# A minibinder against a Streptomyces glycine-rich domain-containing protein

One lysine stood out on the target, a glycine-rich domain-containing protein from an unclassified Streptomyces. The starting design, a 92-residue helical minibinder, met its positive charge with an aspartate but also with two arginines. All structures and binding effects described here were computed, not measured.

Target sequence: MPTTDPTTPIKKVDPRKLMDEHLLDRLSTRITADHRHMEHEYARRIMTETVKFLVAGVKSDGPLSPSETVDIGWHTFILHTADYAEFCDRVAGYFIHHNPEYLDRKTHGGPKNVRQRTLDAITAAGFEVDLPLWPAVADCHQCHAGCHDSPK

Starting binder: SKEAARIRAARRLARRAERAIRRGASREEIKERLFNFLVRAMVQVDDEEEIARLMARMEALLKSRGNEALLAYLRELREIYDEFRKEREARQ

Each trial made replacements in the baseline, the best binder up to that point.

## Trial 1

Glutamate 32, in helix 2 near the target's like-charged Glu86, was changed to lysine. Versus the baseline, the variant was predicted to bind worse. No reliable pose emerged to explain why an apparently complementary charge did not help.

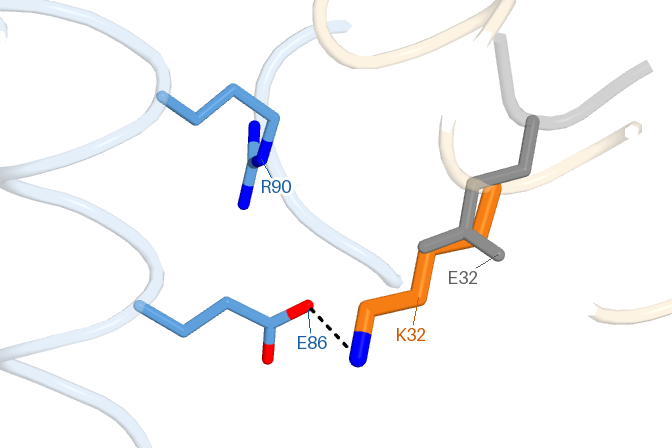
Glutamate 32 (gray) to lysine (orange), with target Glu86 and Arg90 in blue. These views use one predicted model apiece and draw its polar contacts as dashes; the description keeps to bonds found in a majority of the models.

## Trial 2

Alanine 5 to arginine accompanied arginine 91 to alanine. Ala5 had no lasting contact, while Arg91 lay against target Thr123, Gly126 and Phe127. The pair destabilized the modelled complex. The binder's placement became uncertain, and neither replacement could be blamed individually.

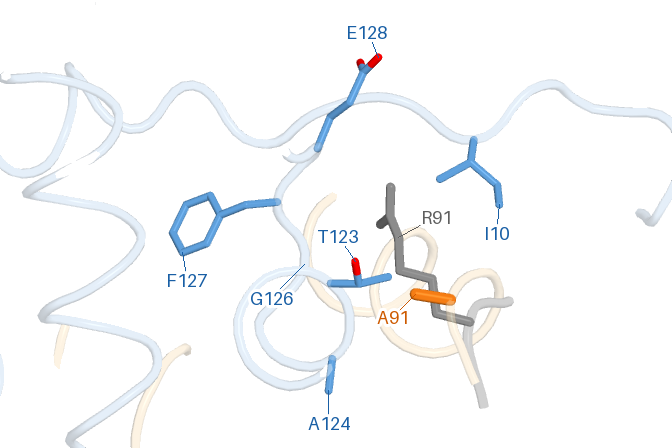
Arginine 91 to alanine, overlaid on the baseline pose near target Thr123, Gly126 and Phe127.

## Trial 3

Lysine 86, a helix 4 residue without a steady target partner, became asparagine. Grafting this onto the baseline loosened its predicted grip. No dependable pose resulted; contacts offered no explanation, though asparagine generally suits helices poorly.

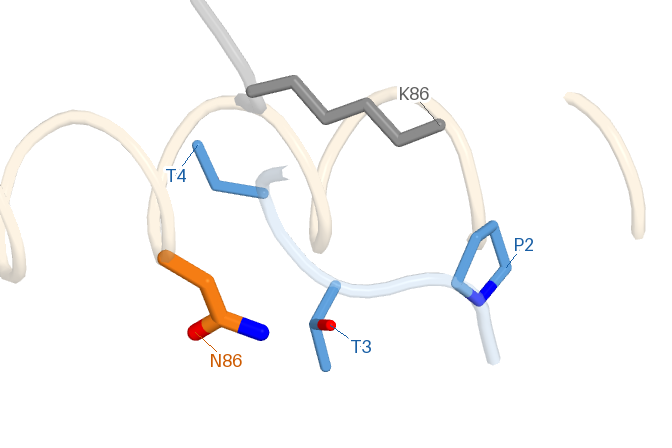
Lysine 86 to asparagine, overlaid on the baseline pose with target Pro2, Thr3 and Thr4.

## Trial 4

Methionine 42, which grazed target Val13, and glutamate 89, which had no regular contact, both became aspartate. The variant was expected to bind far more weakly than the baseline. Its pose was unresolved. A charge beside valine may have been costly, as may two aspartates within helices.

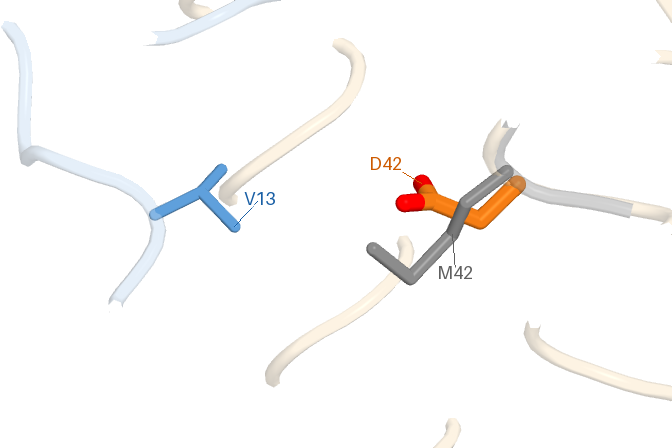
Methionine 42 to aspartate, overlaid on the baseline pose beside target Val13.

## Trial 5

Helix 4 received isoleucine 80 to aspartate and glutamate 87 to alanine. Ile80 had no stable contact, and Glu87 only brushed target Lys12 and Val13. Versus the baseline, the pair was predicted to bind far better, and both replacements were carried forward.

Asp80 formed a salt bridge with target Lys17, Ala87 settled against target Val13 and Gly126, and the binder's Phe35 gained contact with target Leu18. Charge pairing and the close fit of a small nonpolar group plausibly helped, although their shares could not be separated.

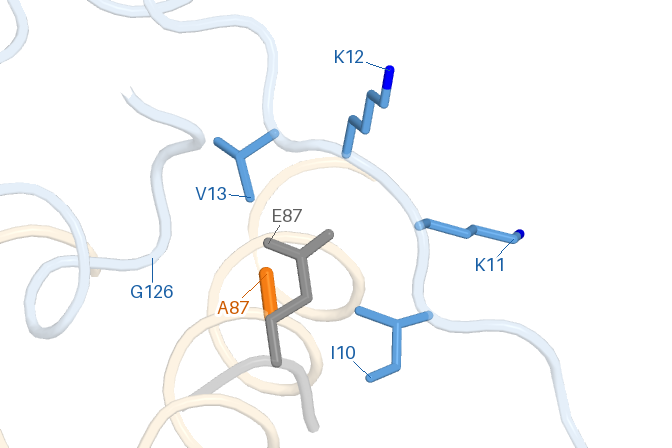
Glutamate 87 to alanine, with target Lys12, Val13 and Gly126.

## Trial 6

Arginine 40 in helix 2, hydrogen-bonded to the backbone of target Asp89 and Arg90, became glutamine. The computed outcome was a greatly destabilized complex. No trustworthy pose remained, perhaps because the shorter glutamine could not reach the carbonyls that arginine had engaged.

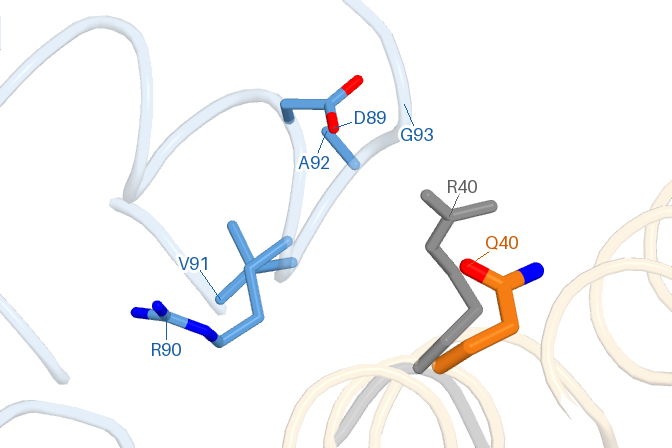
Arginine 40 to glutamine, overlaid on the baseline pose near target Asp89 and Arg90.

## Trial 7

Arginine 6 in helix 1, resting against target Lys59 despite their like charges, became phenylalanine. This replacement loosened the baseline's modelled grip. Phe6 found no steady partner. Some contacts appeared elsewhere, but binder Val39 lost target Val91, and binder Val43 and Gln44 lost target Val58. The disturbed packing apparently outweighed any relief from repulsion.

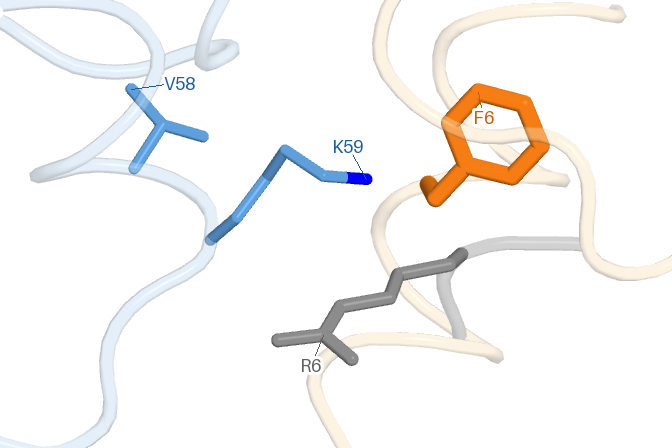
Arginine 6 to phenylalanine, with target Val58 and Lys59.

## Trial 8

Aspartate 46 to glutamate altered a loop residue salt-bridged to target Lys59, while lysine 86 to arginine altered one without a partner. The variant was expected to show weaker binding than the baseline. Glu46 kept the bridge and Arg86 remained unengaged, so contacts did not explain the decline.

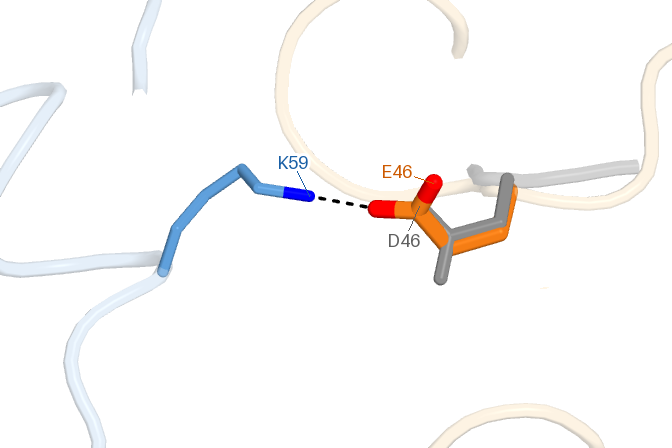
Aspartate 46 to glutamate, beside target Lys59.

## Trial 9

Methionine 55 to phenylalanine and lysine 63 to glutamate changed helix 3, where neither residue consistently touched the target. Versus the baseline, predicted binding was far worse. The new residues made no steady contacts either, leaving an effect on the binder's own fold as one possibility.

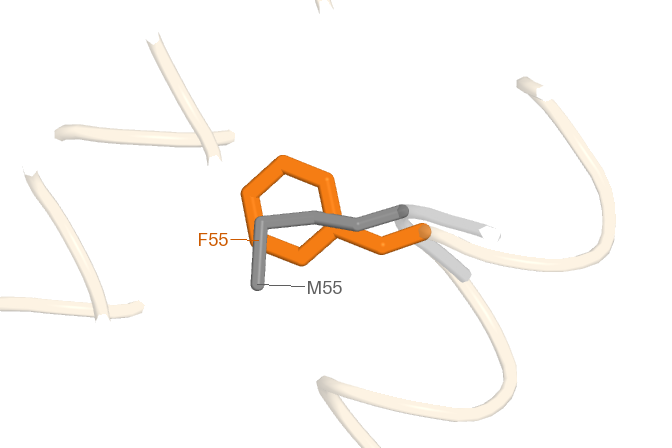
Methionine 55 to phenylalanine, with no target residue close enough to draw.

## Trial 10

Glutamine 44 in helix 2 became methionine. It had touched target Val58 and Ala92 and hydrogen-bonded to the latter's backbone. The replacement strongly destabilized the modelled complex. The pose became uncertain, plausibly because methionine offered similar bulk without the amide's hydrogen bonding.

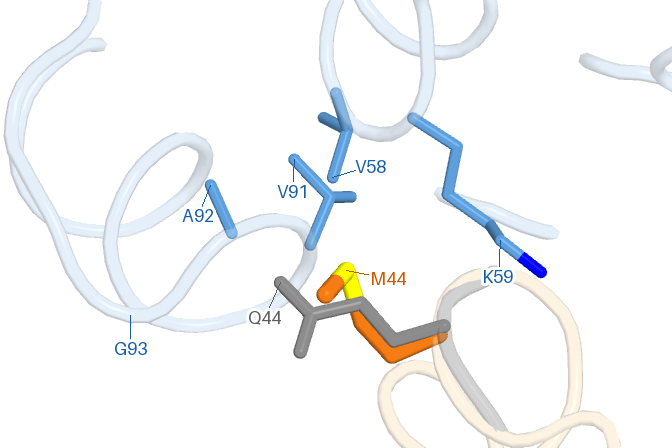
Glutamine 44 to methionine, overlaid on the baseline pose near target Val58 and Ala92.

## Trial 11

Arginine 88 to leucine came with alanine 90 to valine in helix 4. Arg88 had lain against target Ala125 and Gly126, near Lys59, and Ala90 against target Ile10. Grafting both onto the baseline greatly loosened its predicted grip. Without a reliable pose, the loss of arginine's reach could not be distinguished from crowding by the branched valine.

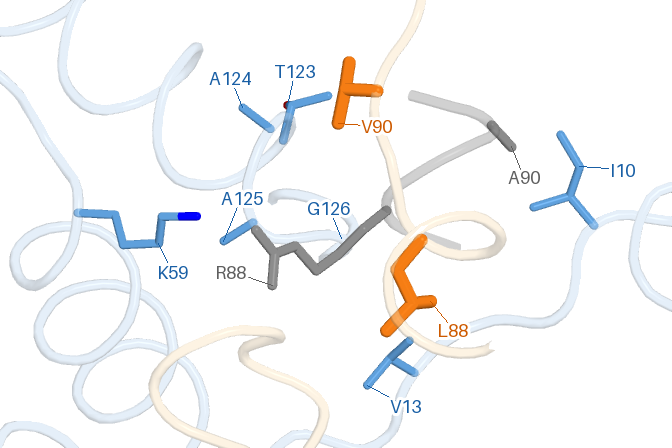
Arginine 88 to leucine and alanine 90 to valine, overlaid on the baseline pose near target Ile10, Lys59 and Ala125.

## Trial 12

Glutamine 44 to glutamate was paired with alanine 90 to phenylalanine, changing the partners of target Val58 and Ala92 and of target Ile10, respectively. Far weaker binding than the baseline's was expected. No convincing pose was found. Like methionine, charged glutamate cannot donate a hydrogen bond to a backbone carbonyl, although the bulky Phe90 might also have been responsible.

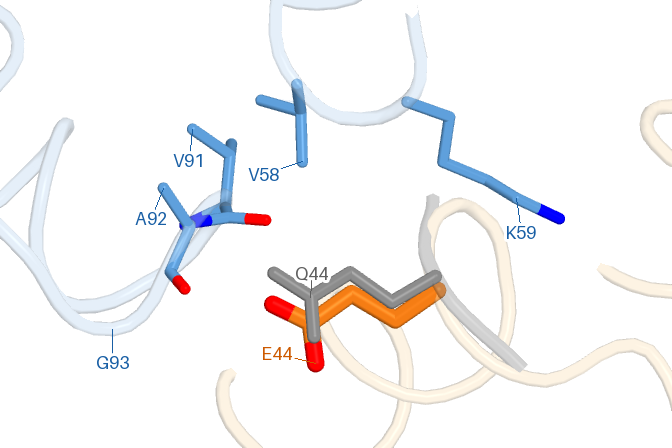
Glutamine 44 to glutamate, overlaid on the baseline pose near target Val58 and Ala92.

## Trial 13

Arginine 91 to alanine was tried alone. In this baseline, Arg91 touched target Thr123 and Gly126 and hydrogen-bonded to the glycine's backbone. The variant was predicted to bind better and became the baseline.

Ala91 nestled against target Ala124, suggesting that a methyl group suited this surface better than a long, flexible cation. Trial 2 had included the same replacement, but alongside Arg5 and without Asp80 and Ala87; either difference could have mattered.

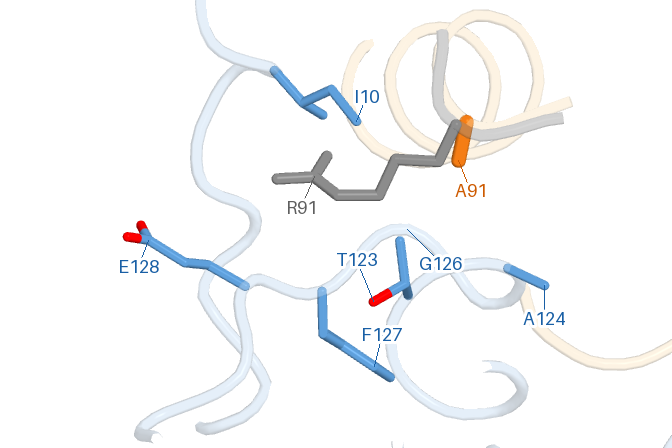
Arginine 91 to alanine, with target Thr123, Ala124 and Gly126.

## Trial 14

Arginine 88, touching target Ala125 near Lys59, became methionine, and the unengaged glutamate 89 became arginine. Together they destabilized the computed complex. Met88 contacted both target residues, and binder Val43 gained a backbone hydrogen bond to Lys59. However, that lysine lost its contact with binder Arg6 and its bridge to Asp46, and now lay near binder Arg85. The rearrangement probably cost more than the new contacts returned.

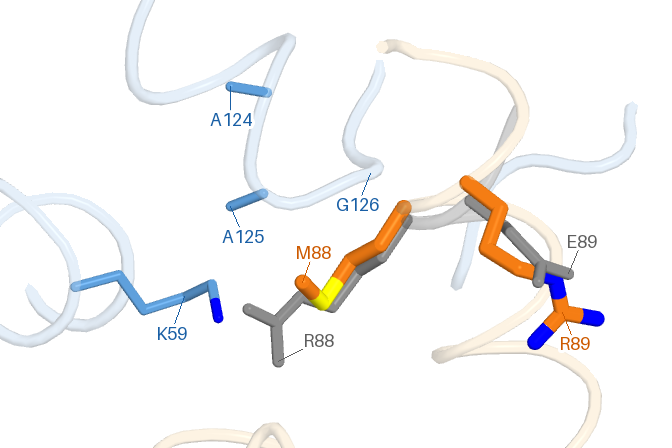
Arginine 88 to methionine and glutamate 89 to arginine, with target Lys59 and Ala125.

## Trial 15

Phenylalanine 84 in helix 4, lying against target Val13 and Phe127, became isoleucine. This greatly loosened the baseline's modelled grip. Ile84 retained only Val13, and binder Ala91 lost target Ala124, although binder Met42 gained target Leu18. The aromatic ring seemed to span a hydrophobic patch too wide for isoleucine.

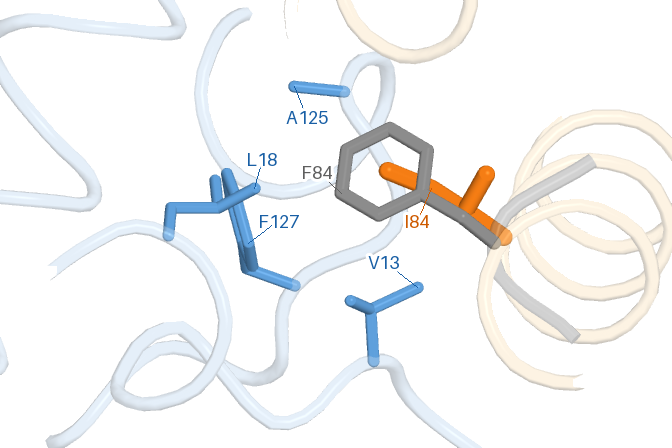
Phenylalanine 84 to isoleucine, with target Val13, Leu18 and Phe127.

## Trial 16

Alanine 60 in helix 3, without a lasting target contact, became arginine. The variant was expected to bind about on par with the baseline and was not carried forward. Arg60 also found no partner, consistent with a tolerant position outside the interface.

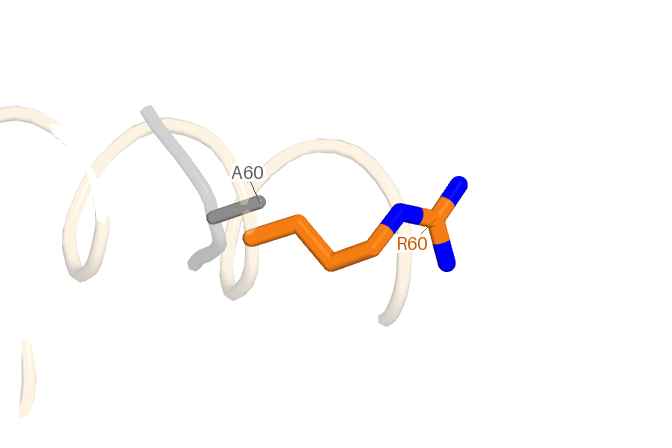
Alanine 60 to arginine, with no target residue near enough to show.

## Trial 17

Valine 43 in helix 2, seated among target Val55, Val58 and Val91, became methionine. The predicted outcome was a severely destabilized complex. The binder could not be placed reliably, suggesting that this valine cluster had room for a compact side chain but not a longer one.

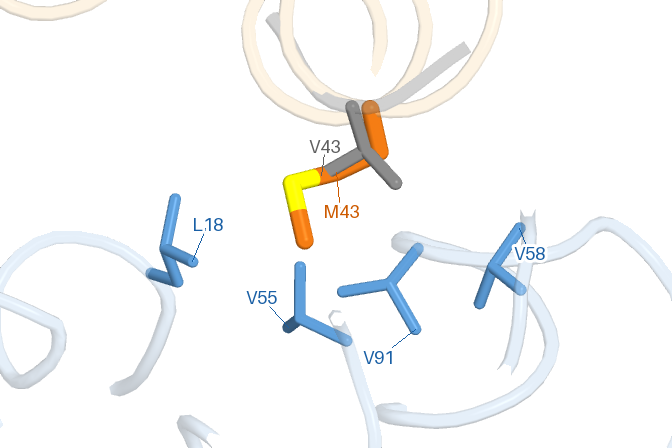
Valine 43 to methionine, overlaid on the baseline pose among target Val55, Val58 and Val91.

## Trial 18

Methionine 58 to leucine, at an unengaged helix 3 position, accompanied phenylalanine 84 to isoleucine, at the contact with target Val13 and Phe127. Grafting the pair onto the baseline greatly loosened its computed grip. Ile84 again lost Phe127, while binder Arg6 and Ala87 no longer rested against target Lys59 and Val13, respectively. Trial 15 suggested that removing the ring was sufficient to account for the decline.

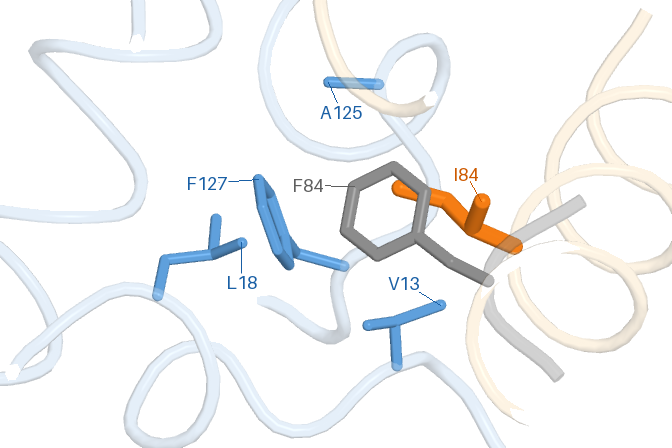
Phenylalanine 84 to isoleucine, with target Val13, Ala125 and Phe127.

## The final design

The best design came from trial 13 and was predicted to bind far better than the start, with a confidently modelled interface. It carried isoleucine 80 to aspartate, glutamate 87 to alanine and arginine 91 to alanine.

Final binder: SKEAARIRAARRLARRAERAIRRGASREEIKERLFNFLVRAMVQVDDEEEIARLMARMEALLKSRGNEALLAYLRELREDYDEFRKAREAAQ

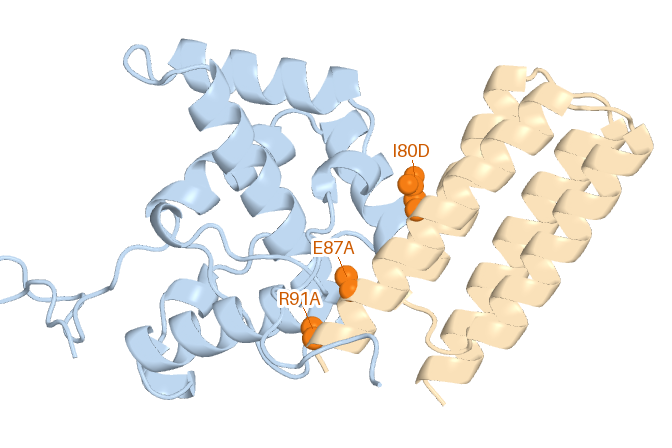
The final complex, with the target pale blue, the binder pale orange and the side chains changed from the start as orange spheres.

## What the target wanted

The predictions favored an interface carried by binder helices 2 and 4. On helix 2, they favored compact Val43 in the target's valine cluster, with Arg40 and Gln44 hydrogen-bonding to the target's backbone. Binder Phe35, Asn36 and Val39 gathered around target Arg90, but were never varied.

On helix 4, they favored aromatic Phe84 across target Val13 and Phe127, and small Ala91 against target Ala124. Acidic Asp80 opposite target Lys17 and small Ala87 beside target Val13 were favored as a pair.

The predictions discouraged lengthening binder residue 43, removing the ring at 84, or giving up the hydrogen bonds at 40 and 44. Variants that removed like charges near target Lys59 or Glu86 also fared worse, which argued for retaining binder Arg6, Glu32 and Arg88, along with the Asp46 salt bridge. Even positions outside the modelled interface could not be assumed free to change.